The target is Immunity protein 22, from Bacilli.

Target sequence: MKTDNTVSIWIGNFKNLTELENYIDLTYDDEGEIVVSDFFNDFKIDINDIDEDLIEKAVLPNETNDISIILRTASYEEQLLCKLNALESLTINKGNTVVLIYNYAYDGSVKSSDYLNFITSVDYR

Starting antibody Fv, numbered sequentially along each chain: VH: QITLKESGPTLVKPTQTLTLTCTFSGFSKSVNSVTVSWIRQPPGKALEWLASIFIADDKVNNPSLKSRLTVTKDTSKNQVVLTMTNMDPVDTATYYCARPLGSFSLRSGLAIWGQGTLVTVSS VL: DIQMTQSPSSLSTSVGDRVTITCRASQDIYNWLAWYQQKPGKAPKLLIYAASSLQSGVASRFSGSGSGTDFTFTISSLQPEDVATYFCQQVFDLPLTFGQGTKLEIK

Modelled complex:
């Protein structure tokens, strides 16, 4: 659901950024129609609810369960860490990959795929 | 091919405000989808990071320059604009805009740089 | 702020020689370090990111190693076109900071 000032967060594991891009990035066929990626299919996300320009993603060199490392240099890093640290029950498994979709509140209907786990949505401003 | 180009005055007087524009070419996405950094290099000296503007309009300035810096995106013109107030001769430098590859962030280094523009601050 | 200290500040050596430049961070930055080449009158060019990952299109004679606080940049066999100034940059924390540079010349 399009939701101003909210970011949805996934954490997981990929070998490298290219494999993450292959999993997430939208492509276009010869007629100019969007080819929906496996990420959006796996999490049952309607691509009309997201702004492709507001997707951030990264693959870290090492796995970690430290959210302050996972989100380092992300847009709104300080605000996100403040909100996530206030969630007393938040526990993340080790991961090397983060995906952020700004201005989107994922409903949590699918908790995980083979590669990514939905963590939460928080207000980034 | 994605390219960046800095434009603006090459000579400014002390106390004046500098405005530089970074223009993107060969880019199919909006400038809103990328992080852009401004970096300067005084002649013969080290590079200095000035400011970055991230996606969703997040902005961070180098605290050593206090409130002299403003960075904005103009998505309609595919541009990023740096404003620096109260220029002084010590601010004489080549100014660059630069960006990482991909949509996230500074971790992969700055892969794409503009050619740079020398700004001389002199009376 | 994280200080980046490069050494040596300048280096003069012969074509075909192995070149080594070091960079030391004032605190643990893991492997969040980039190396750049800058030729006179040109913008910096990214060579290496994540301490050891070679940027696409960069010659294989360039390499990087290290983690934590101590990092090394190597040119395995110096070529004439490698005359430049080389900089490290930490990308771990703001403000982003660069080393002072190493000017590489050929004897």
């Amino acid at each position: 659901m399009k939701t101003d000032n909210t970011v949805s967060i996934w954490i997981g594991n990929f070998k490298n950024l290219t494999e993450l891009e292959n999993y997430i990035d939208l492509t276009y066929d010869d007629e100019g129609e969007i080819v929906v990626s496996d990420f959006f299919n796996d999490f049952k996300i309607d691509i009309n609810d997201i702004d492709e320009d507001l997707i951030e993603k990264a693959v870290l060199p090492n796995e970690t369960n430290d959210i302050s490392i996972i989100l380092r240099t992300a847009s709104y890093e300080e605000q996100l860490l403040c909100k996530l640290n206030a969630l007393e029950s938040l526990t993340i498994n080790k991961g090397n990959t983060v995906v952020l979709i700004y201005n989107y509140a994922y409903d949590g209907s699918v908790k995980s795929s083979d590669y990514l786990n939905f963590i939460t949505s928080v207000d980034y401003r | 091919q994605i390219t960046l180009k800095e434009s603006g005055p090459t000579l400014v007087k002390p106390t004046q405000t500098l405005t530089l524009t970074c223009t993107f070419s060969g880019f199919s996405k909006s400038v809103n989808s990328v992080t852009v950094s401004w970096i300067r290099q005084p002649p013969g000296k080290a590079l200095e990071w000035l400011a970055s503007i991230f996606i969703a309009d997040d902005k961070v300035n180098n605290p050593s320059l206090k409130s002299r810096l403003t960075v904005t995106k103009d998505t309609s013109k595919n541009q990023v604009v740096l404003t620096m107030t109260n220029m002084d001769p010590v601010d004489t430098a080549t100014y660059y805009c630069a960006r990482p590859l991909g949509s996230f962030s500074l971790r992969s280094g700055l892969a794409i740089w503009g050619q740079g523009t020398l700004v001389t601050v002199s009376s | 702020d994280i200080q980046m200290t490069q050494s040596p500040s300048s280096l003069s050596t012969s074509v075909g020689d192995r070149v080594t430049i070091t960079c030391r961070a004032s605190q643990d930055i893991y492997n969040w370090l980039a190396w750049y080449q800058q030729k006179p009158g040109k913008a910096p060019k990214l060579l290496i990111y994540a301490a050891s990952s070679l940027q696409s299109g960069v010659a294989s004679r360039f390499s990087g190693s290290g983690s934590g606080t101590d990092f090394t940049f190597t040119i395995s066999s110096l070529q004439p076109e490698d005359v430049a100034t080389y900089f490290c940059q930490q990308v771990f924390d703001l403000p982003l900071t660069f080393g002072q540079g190493t000017k590489l010349e050929i004897k």

All structures and outcomes here are a model's predictions, and real binding may differ.

## Step 1: Heavy 101

What comes of changing heavy leucine 101 to serine, in CDR-H3?

The edit is computed to be favorable and enters the working design. Neither residue keeps a steady contact with the target, so the contacts do not explain the gain. A small polar side chain may suit the loop's own shape or exposure better.

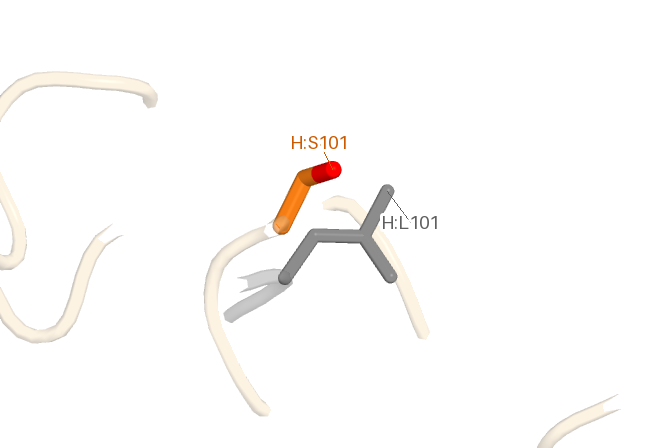
Heavy leucine 101 to serine, with the old side chain gray and the new one orange; target residues, blue in the close-ups, are too distant to appear here. Each close-up shows one of several predicted models, with close polar atoms joined by dashes; some don't hold up in repeat predictions, and the text doesn't count them.

## Step 2: Heavy 33 and 105

How does the design respond to heavy serine 33 to lysine, in CDR-H1, with heavy serine 105 to histidine, in CDR-H3?

The pair is computed to be unfavorable and is dropped. Lys33 stays against target Asp53 and adds a salt bridge to it. His105, however, loses the serine's hydrogen bond to target Thr73 and only grazes the nearby surface. That loss may outweigh the new charge pair, though neither edit is tested alone.

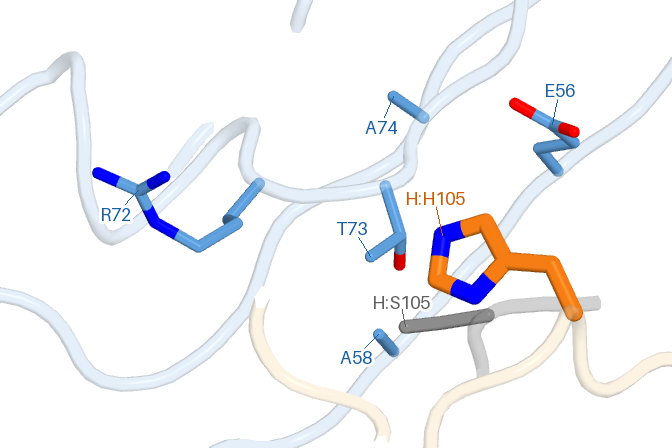
Heavy serine 105 to histidine, with target Glu56, Ala58, Arg72, Thr73 and Ala74.

## Step 3: Heavy 103 and 105

What about heavy serine 103 to threonine and heavy serine 105 to proline, both in CDR-H3?

Together they are computed to be neutral, and both serines stay. Thr103 turns a glancing contact with target Lys57 into a hydrogen bond to its backbone. Pro105, lacking a hydroxyl, trades the bond to target Thr73 for packing against Glu56, Thr73 and Ala74. Gains and losses seem to cancel.

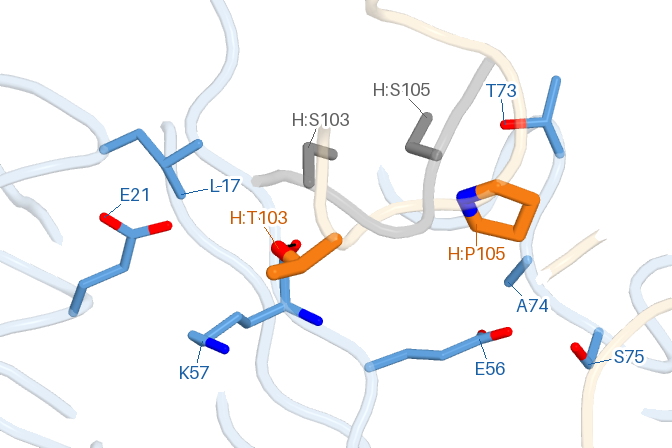
Heavy serine 103 to threonine and serine 105 to proline, near target Glu56, Lys57, Thr73 and Ala74.

## Step 4: Light 53

What follows from light serine 53 to asparagine, in CDR-L2?

This edit is computed to make no appreciable difference and is not kept. Neither polar side chain engages the target consistently, which probably explains the indifference.

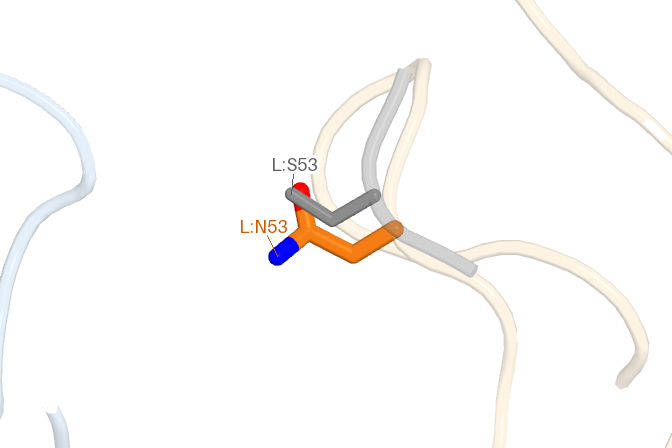
Light serine 53 to asparagine, with no target residue near enough to show.

## Step 5: Heavy 55

How does heavy isoleucine 55 to arginine, in CDR-H2, fare?

It is computed to be strongly unfavorable, so isoleucine remains. Ile55 nestles against target Leu54, Glu56 and Tyr102 while its backbone bonds to Ser75. With arginine, the model cannot place the binder reliably, so the new contacts are unknown. A long, charged side chain plausibly fits poorly where a compact hydrophobic one sits.

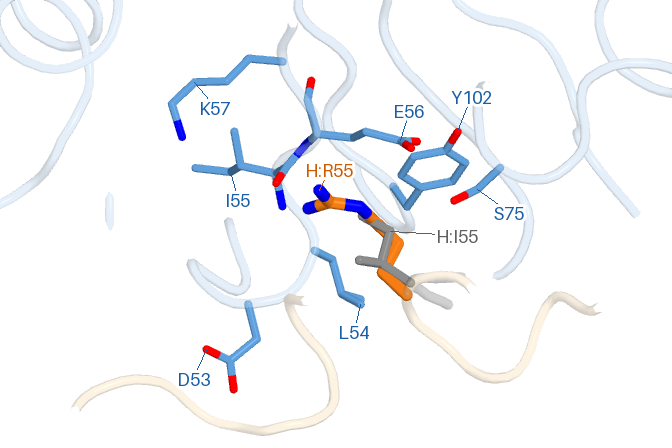
Heavy isoleucine 55 to arginine, overlaid on the earlier pose, near target Leu54, Glu56, Ser75 and Tyr102.

## Step 6: Heavy 58 and 107, light 32 and 92

What is the joint effect of heavy aspartate 58 to tyrosine (CDR-H2), heavy arginine 107 to valine (CDR-H3), light tryptophan 32 to phenylalanine (CDR-L1) and light phenylalanine 92 to tyrosine (CDR-L3)?

The set is computed to be favorable, and all four join the working design. Heavy Tyr58 still lies against target Ser75 and Tyr76, without the aspartate's hydrogen bonds. Heavy Val107 gives up arginine's bonds to the target backbone at Ile69, Ile70 and Arg72. Light Phe32 loses target Leu60 but keeps Ile69 and Arg72, while light Tyr92 leaves Ile69 and hydrogen-bonds to Arg72.

Nearby, the heavy Leu106 backbone now bonds to target Thr73 and light Asn31 to target Asn62, although light Asp93 loses its salt bridge to Arg72. Removing a bulky positive side chain beside target Arg72 may let the loops settle differently, but no single edit can be credited.

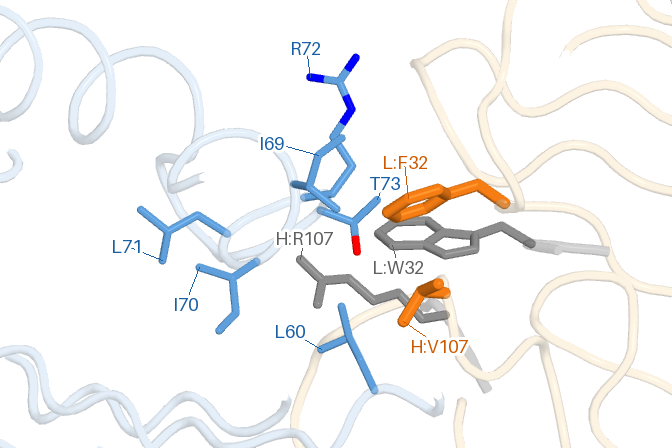
Heavy arginine 107 to valine and light tryptophan 32 to phenylalanine, near target Leu60, Ile69, Arg72 and Thr73.

## Step 7: Light 30

What does light tyrosine 30 to phenylalanine do in CDR-L1?

The computed effect is neutral, and tyrosine is retained. Either ring rests on target Ile69, suggesting that the hydroxyl adds little to this hydrophobic contact.

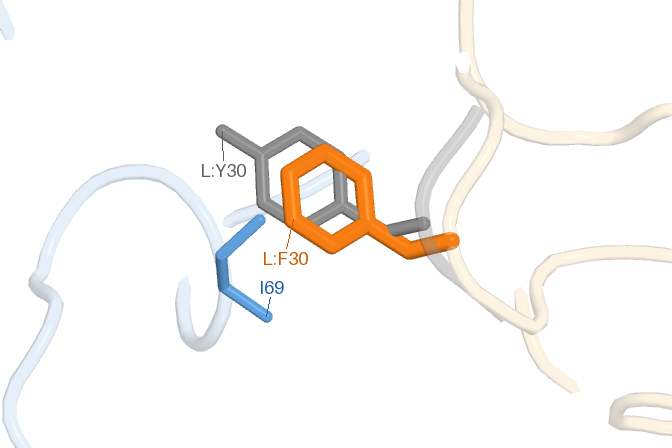
Light tyrosine 30 to phenylalanine, beside target Ile69.

## Step 8: Heavy 57

How does the design take heavy aspartate 57 to tyrosine, in CDR-H2?

This change is computed to be unfavorable and is set aside. Asp57 only brushes target Tyr76 and Arg125, and Tyr57 brushes Tyr76 alone. Next door, heavy Ala56 loses its packing with target Tyr124 and its backbone bond to Arg125. The ring may displace its neighbor, or the lost negative charge may have helped hold Arg125 close.

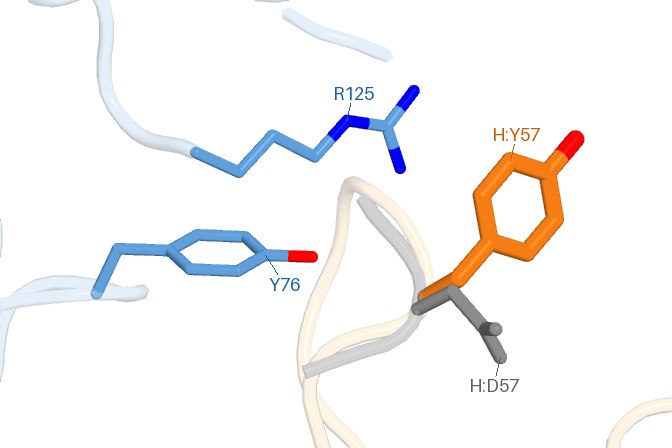
Heavy aspartate 57 to tyrosine, with target Tyr76 and Arg125.

## Step 9: Light 92

What happens with light tyrosine 92 to phenylalanine, which restores the starting residue?

The reversal is computed to be neutral, so the working design keeps Tyr92. Phenylalanine loses the side-chain hydrogen bond to target Arg72, but preserves the packing and backbone bond there and also reaches Ile69. The hydroxyl appears dispensable.

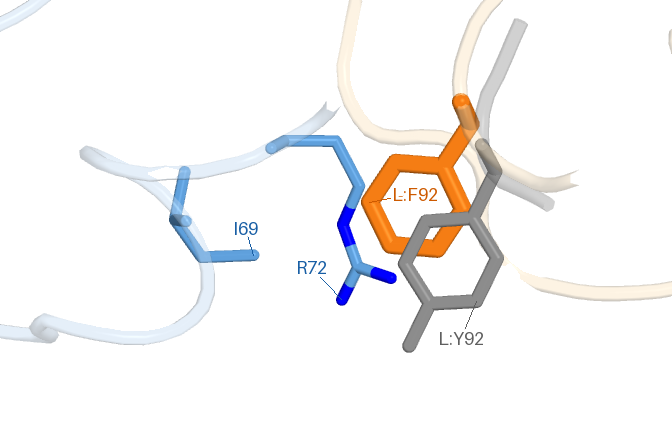
Light tyrosine 92 to phenylalanine, with target Ile69 and Arg72.

## Step 10: Light 32 and 92

And if light tyrosine 92 to phenylalanine comes with light phenylalanine 32 to tryptophan?

This combination is computed to be favorable and is carried forward, returning the light chain to its starting sequence. Phe92 again keeps its packing and backbone bond with target Arg72. Trp32 lies against Arg72 too, without the smaller ring's contact with Ile69. Meanwhile heavy Ser103, Phe104 and Val107 gain contacts with target Leu17, Leu100 and Pro61, respectively.

Since the edit at 92 is neutral alone, tryptophan is the likely source of the gain. Its broad, electron-rich ring generally pairs well with arginine.

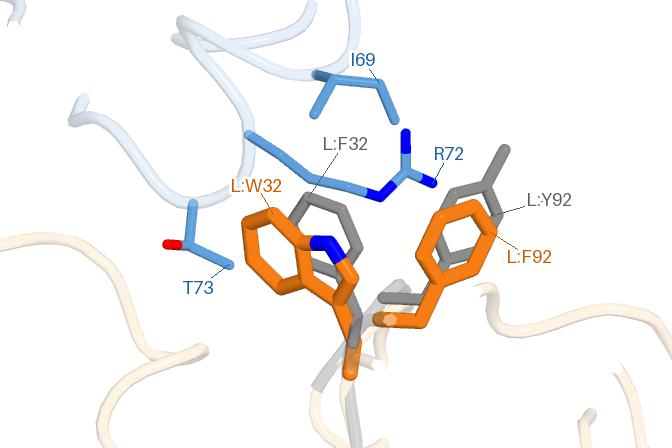
Light phenylalanine 32 to tryptophan and tyrosine 92 to phenylalanine, with target Ile69, Arg72 and Thr73.

## Step 11: Heavy 106 and light 32

Where does heavy leucine 106 to alanine, in CDR-H3, lead when paired with light tryptophan 32 to phenylalanine?

The result is computed to be neutral, and neither edit is adopted. Heavy Ala106 keeps the packing and backbone bond with target Thr73 and also meets Arg72, while light Phe32 regains target Ile69. Any advantage of tryptophan may therefore depend on its surroundings, or be offset here by the alanine.

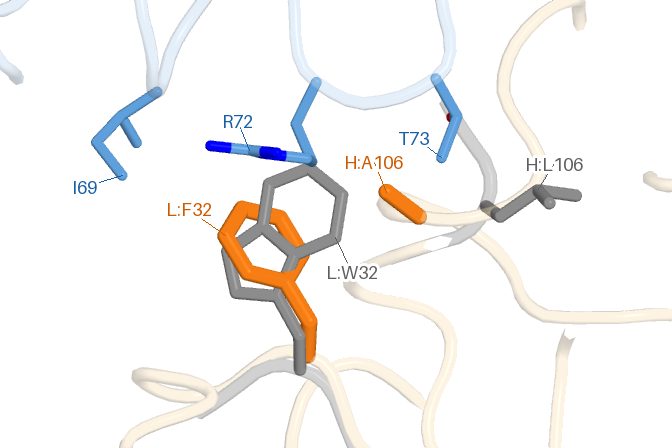
Heavy leucine 106 to alanine and light tryptophan 32 to phenylalanine, with target Ile69, Arg72 and Thr73.

## Step 12: Heavy 30

What is the effect of heavy serine 30 to tyrosine, in CDR-H1?

It is computed to be neither favorable nor unfavorable, and serine stays. Tyr30 exchanges a hydrogen bond to target Asp53 for packing against Asp25 and Glu52 and a bond to the Leu26 backbone. Elsewhere heavy Ala56 leaves target Tyr102, and a salt bridge between light Asp93 and target Arg72 breaks. The longer reach seems to redistribute contacts without improving the fit.

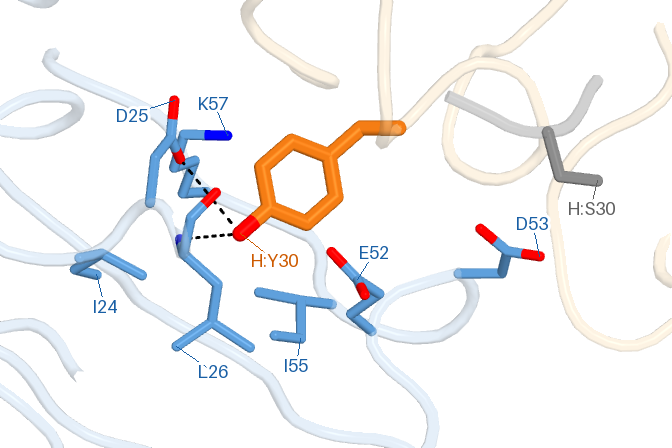
Heavy serine 30 to tyrosine, with the old binder overlaid on the new pose, near target Asp25, Leu26, Glu52 and Asp53.

## Step 13: Heavy 30, 103 and 104, light 32

How do heavy serine 30 to glutamate, heavy serine 103 to isoleucine, heavy phenylalanine 104 to tyrosine and light tryptophan 32 to phenylalanine fare together?

They are computed to be strongly unfavorable, and all are discarded. In CDR-H3, Phe104 packs among target Glu56, Lys57, Ala58, Thr73, Ala74, Val98 and Leu100, and pairs backbones with Lys57. Tyr104 retains only the packing with Glu56 and Lys57, perhaps because its hydroxyl is unwelcome among the nonpolar residues.

Heavy Glu30 loses the bond to target Asp53, possibly through charge repulsion. Heavy Ile103 keeps target Leu17 but loses Ala58, and light Phe32 adds target Ile69. Tyr104 is the leading suspect, but its share is not isolated.

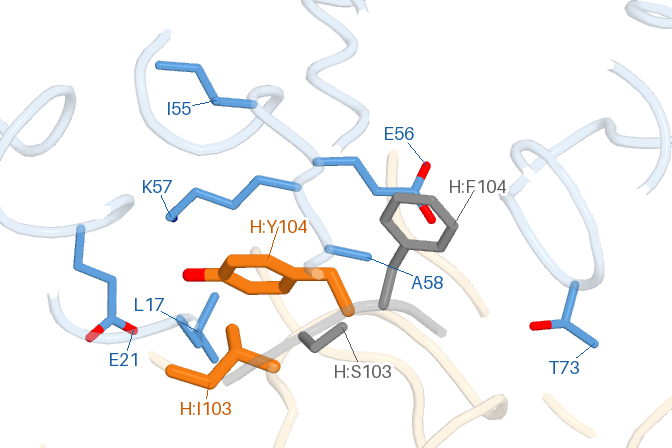
Heavy phenylalanine 104 to tyrosine and serine 103 to isoleucine, near target Leu17, Glu56, Lys57, Ala58 and Thr73.

## Step 14: Heavy 56 and light 32

What results from heavy alanine 56 to tyrosine, in CDR-H2, with light tryptophan 32 to tyrosine?

Computed to be strongly unfavorable, the pair is left out. Ala56 fits against target Tyr102 and Tyr124, its backbone bonding to Tyr76 and Arg125. Tyr56 forfeits these interactions, instead leaning on Leu54 and Arg125 and bonding to Asn103. Light Tyr32 keeps target Arg72 and adds Pro61. Crowding at heavy 56 seems the likelier cause, though the light edit may contribute.

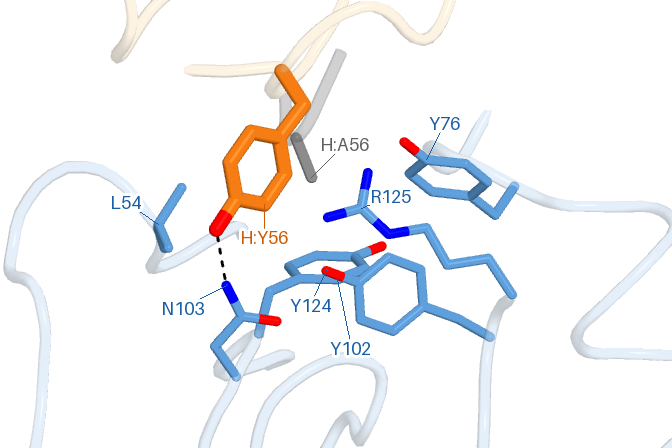
Heavy alanine 56 to tyrosine, with target Leu54, Tyr76, Tyr102, Asn103, Tyr124 and Arg125.

## Step 15: Heavy 54 and 103

What of heavy phenylalanine 54 to tyrosine, in CDR-H2, with heavy serine 103 to phenylalanine?

These edits are computed to be unfavorable, leaving the working design unchanged. Either ring at 54 rests on target Ser75, but Phe103 loses serine's contacts with target Leu17 and Ala58 and merely skims Lys57. Heavy Ile55 also loses its backbone bond to target Ser75, and heavy Phe104 its contact with Thr73. A ring at 103 may be too bulky, although the two edits cannot be separated.

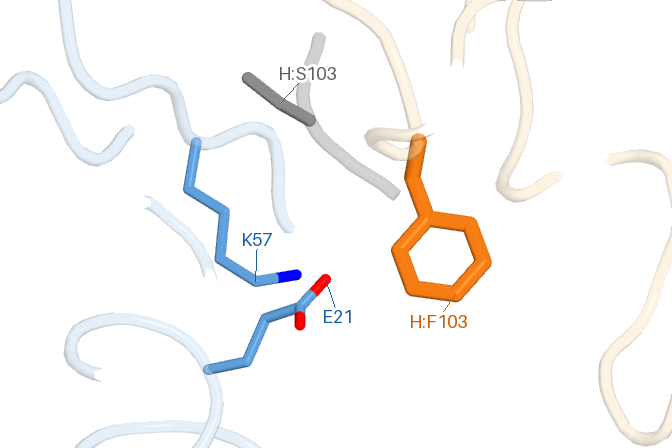
Heavy serine 103 to phenylalanine, with the old binder overlaid on the new pose, near target Glu21 and Lys57.

## What the predictions favor

The best design is that of step 10, computed to be far more favorable than the start, with a confidently modelled interface. Its net edits are all in the heavy chain: leucine 101 to serine, aspartate 58 to tyrosine and arginine 107 to valine.

Final sequence: VH: QITLKESGPTLVKPTQTLTLTCTFSGFSKSVNSVTVSWIRQPPGKALEWLASIFIADYKVNNPSLKSRLTVTKDTSKNQVVLTMTNMDPVDTATYYCARPSGSFSLVSGLAIWGQGTLVTVSS VL: DIQMTQSPSSLSTSVGDRVTITCRASQDIYNWLAWYQQKPGKAPKLLIYAASSLQSGVASRFSGSGSGTDFTFTISSLQPEDVATYFCQQVFDLPLTFGQGTKLEIK

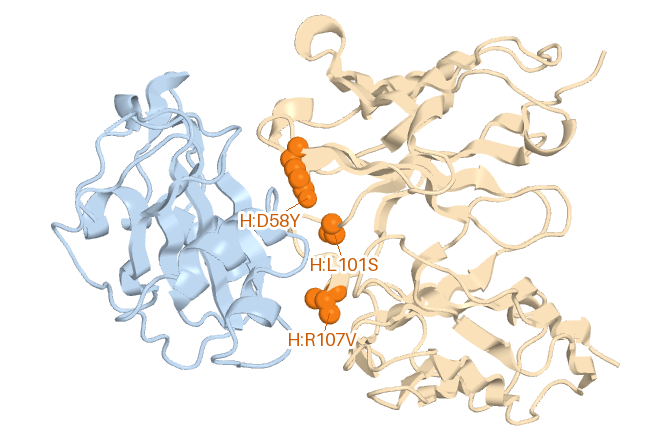
The final complex, with the target pale blue, the binder pale orange and side chains that differ from the start as orange spheres.

The predictions favor a hydrophobic center, with heavy Phe104 reaching target Ala58, Val98 and Leu100, and heavy Ile55 against target Leu54 and Tyr102. Beside these, a small heavy Ala56 appears to allow backbone bonds to target Tyr76 and Arg125. Aromatic rings at light 32 and 92 flank target Arg72, with tryptophan preferred at 32 in at least one setting and either phenylalanine or tyrosine serving at 92. Heavy Tyr58 and Val107 are favored as a pair, and heavy Ser101 helps without a steady contact.

The predictions argue most directly against arginine at heavy 55 and tyrosine at heavy 57. Less certainly, since these come in combinations, they discourage rings at heavy 56 and 103, tyrosine at heavy 104, histidine at heavy 105 and glutamate at heavy 30. Overall, they favor preserving the central packing and backbone bonds over adding contacts at the rim.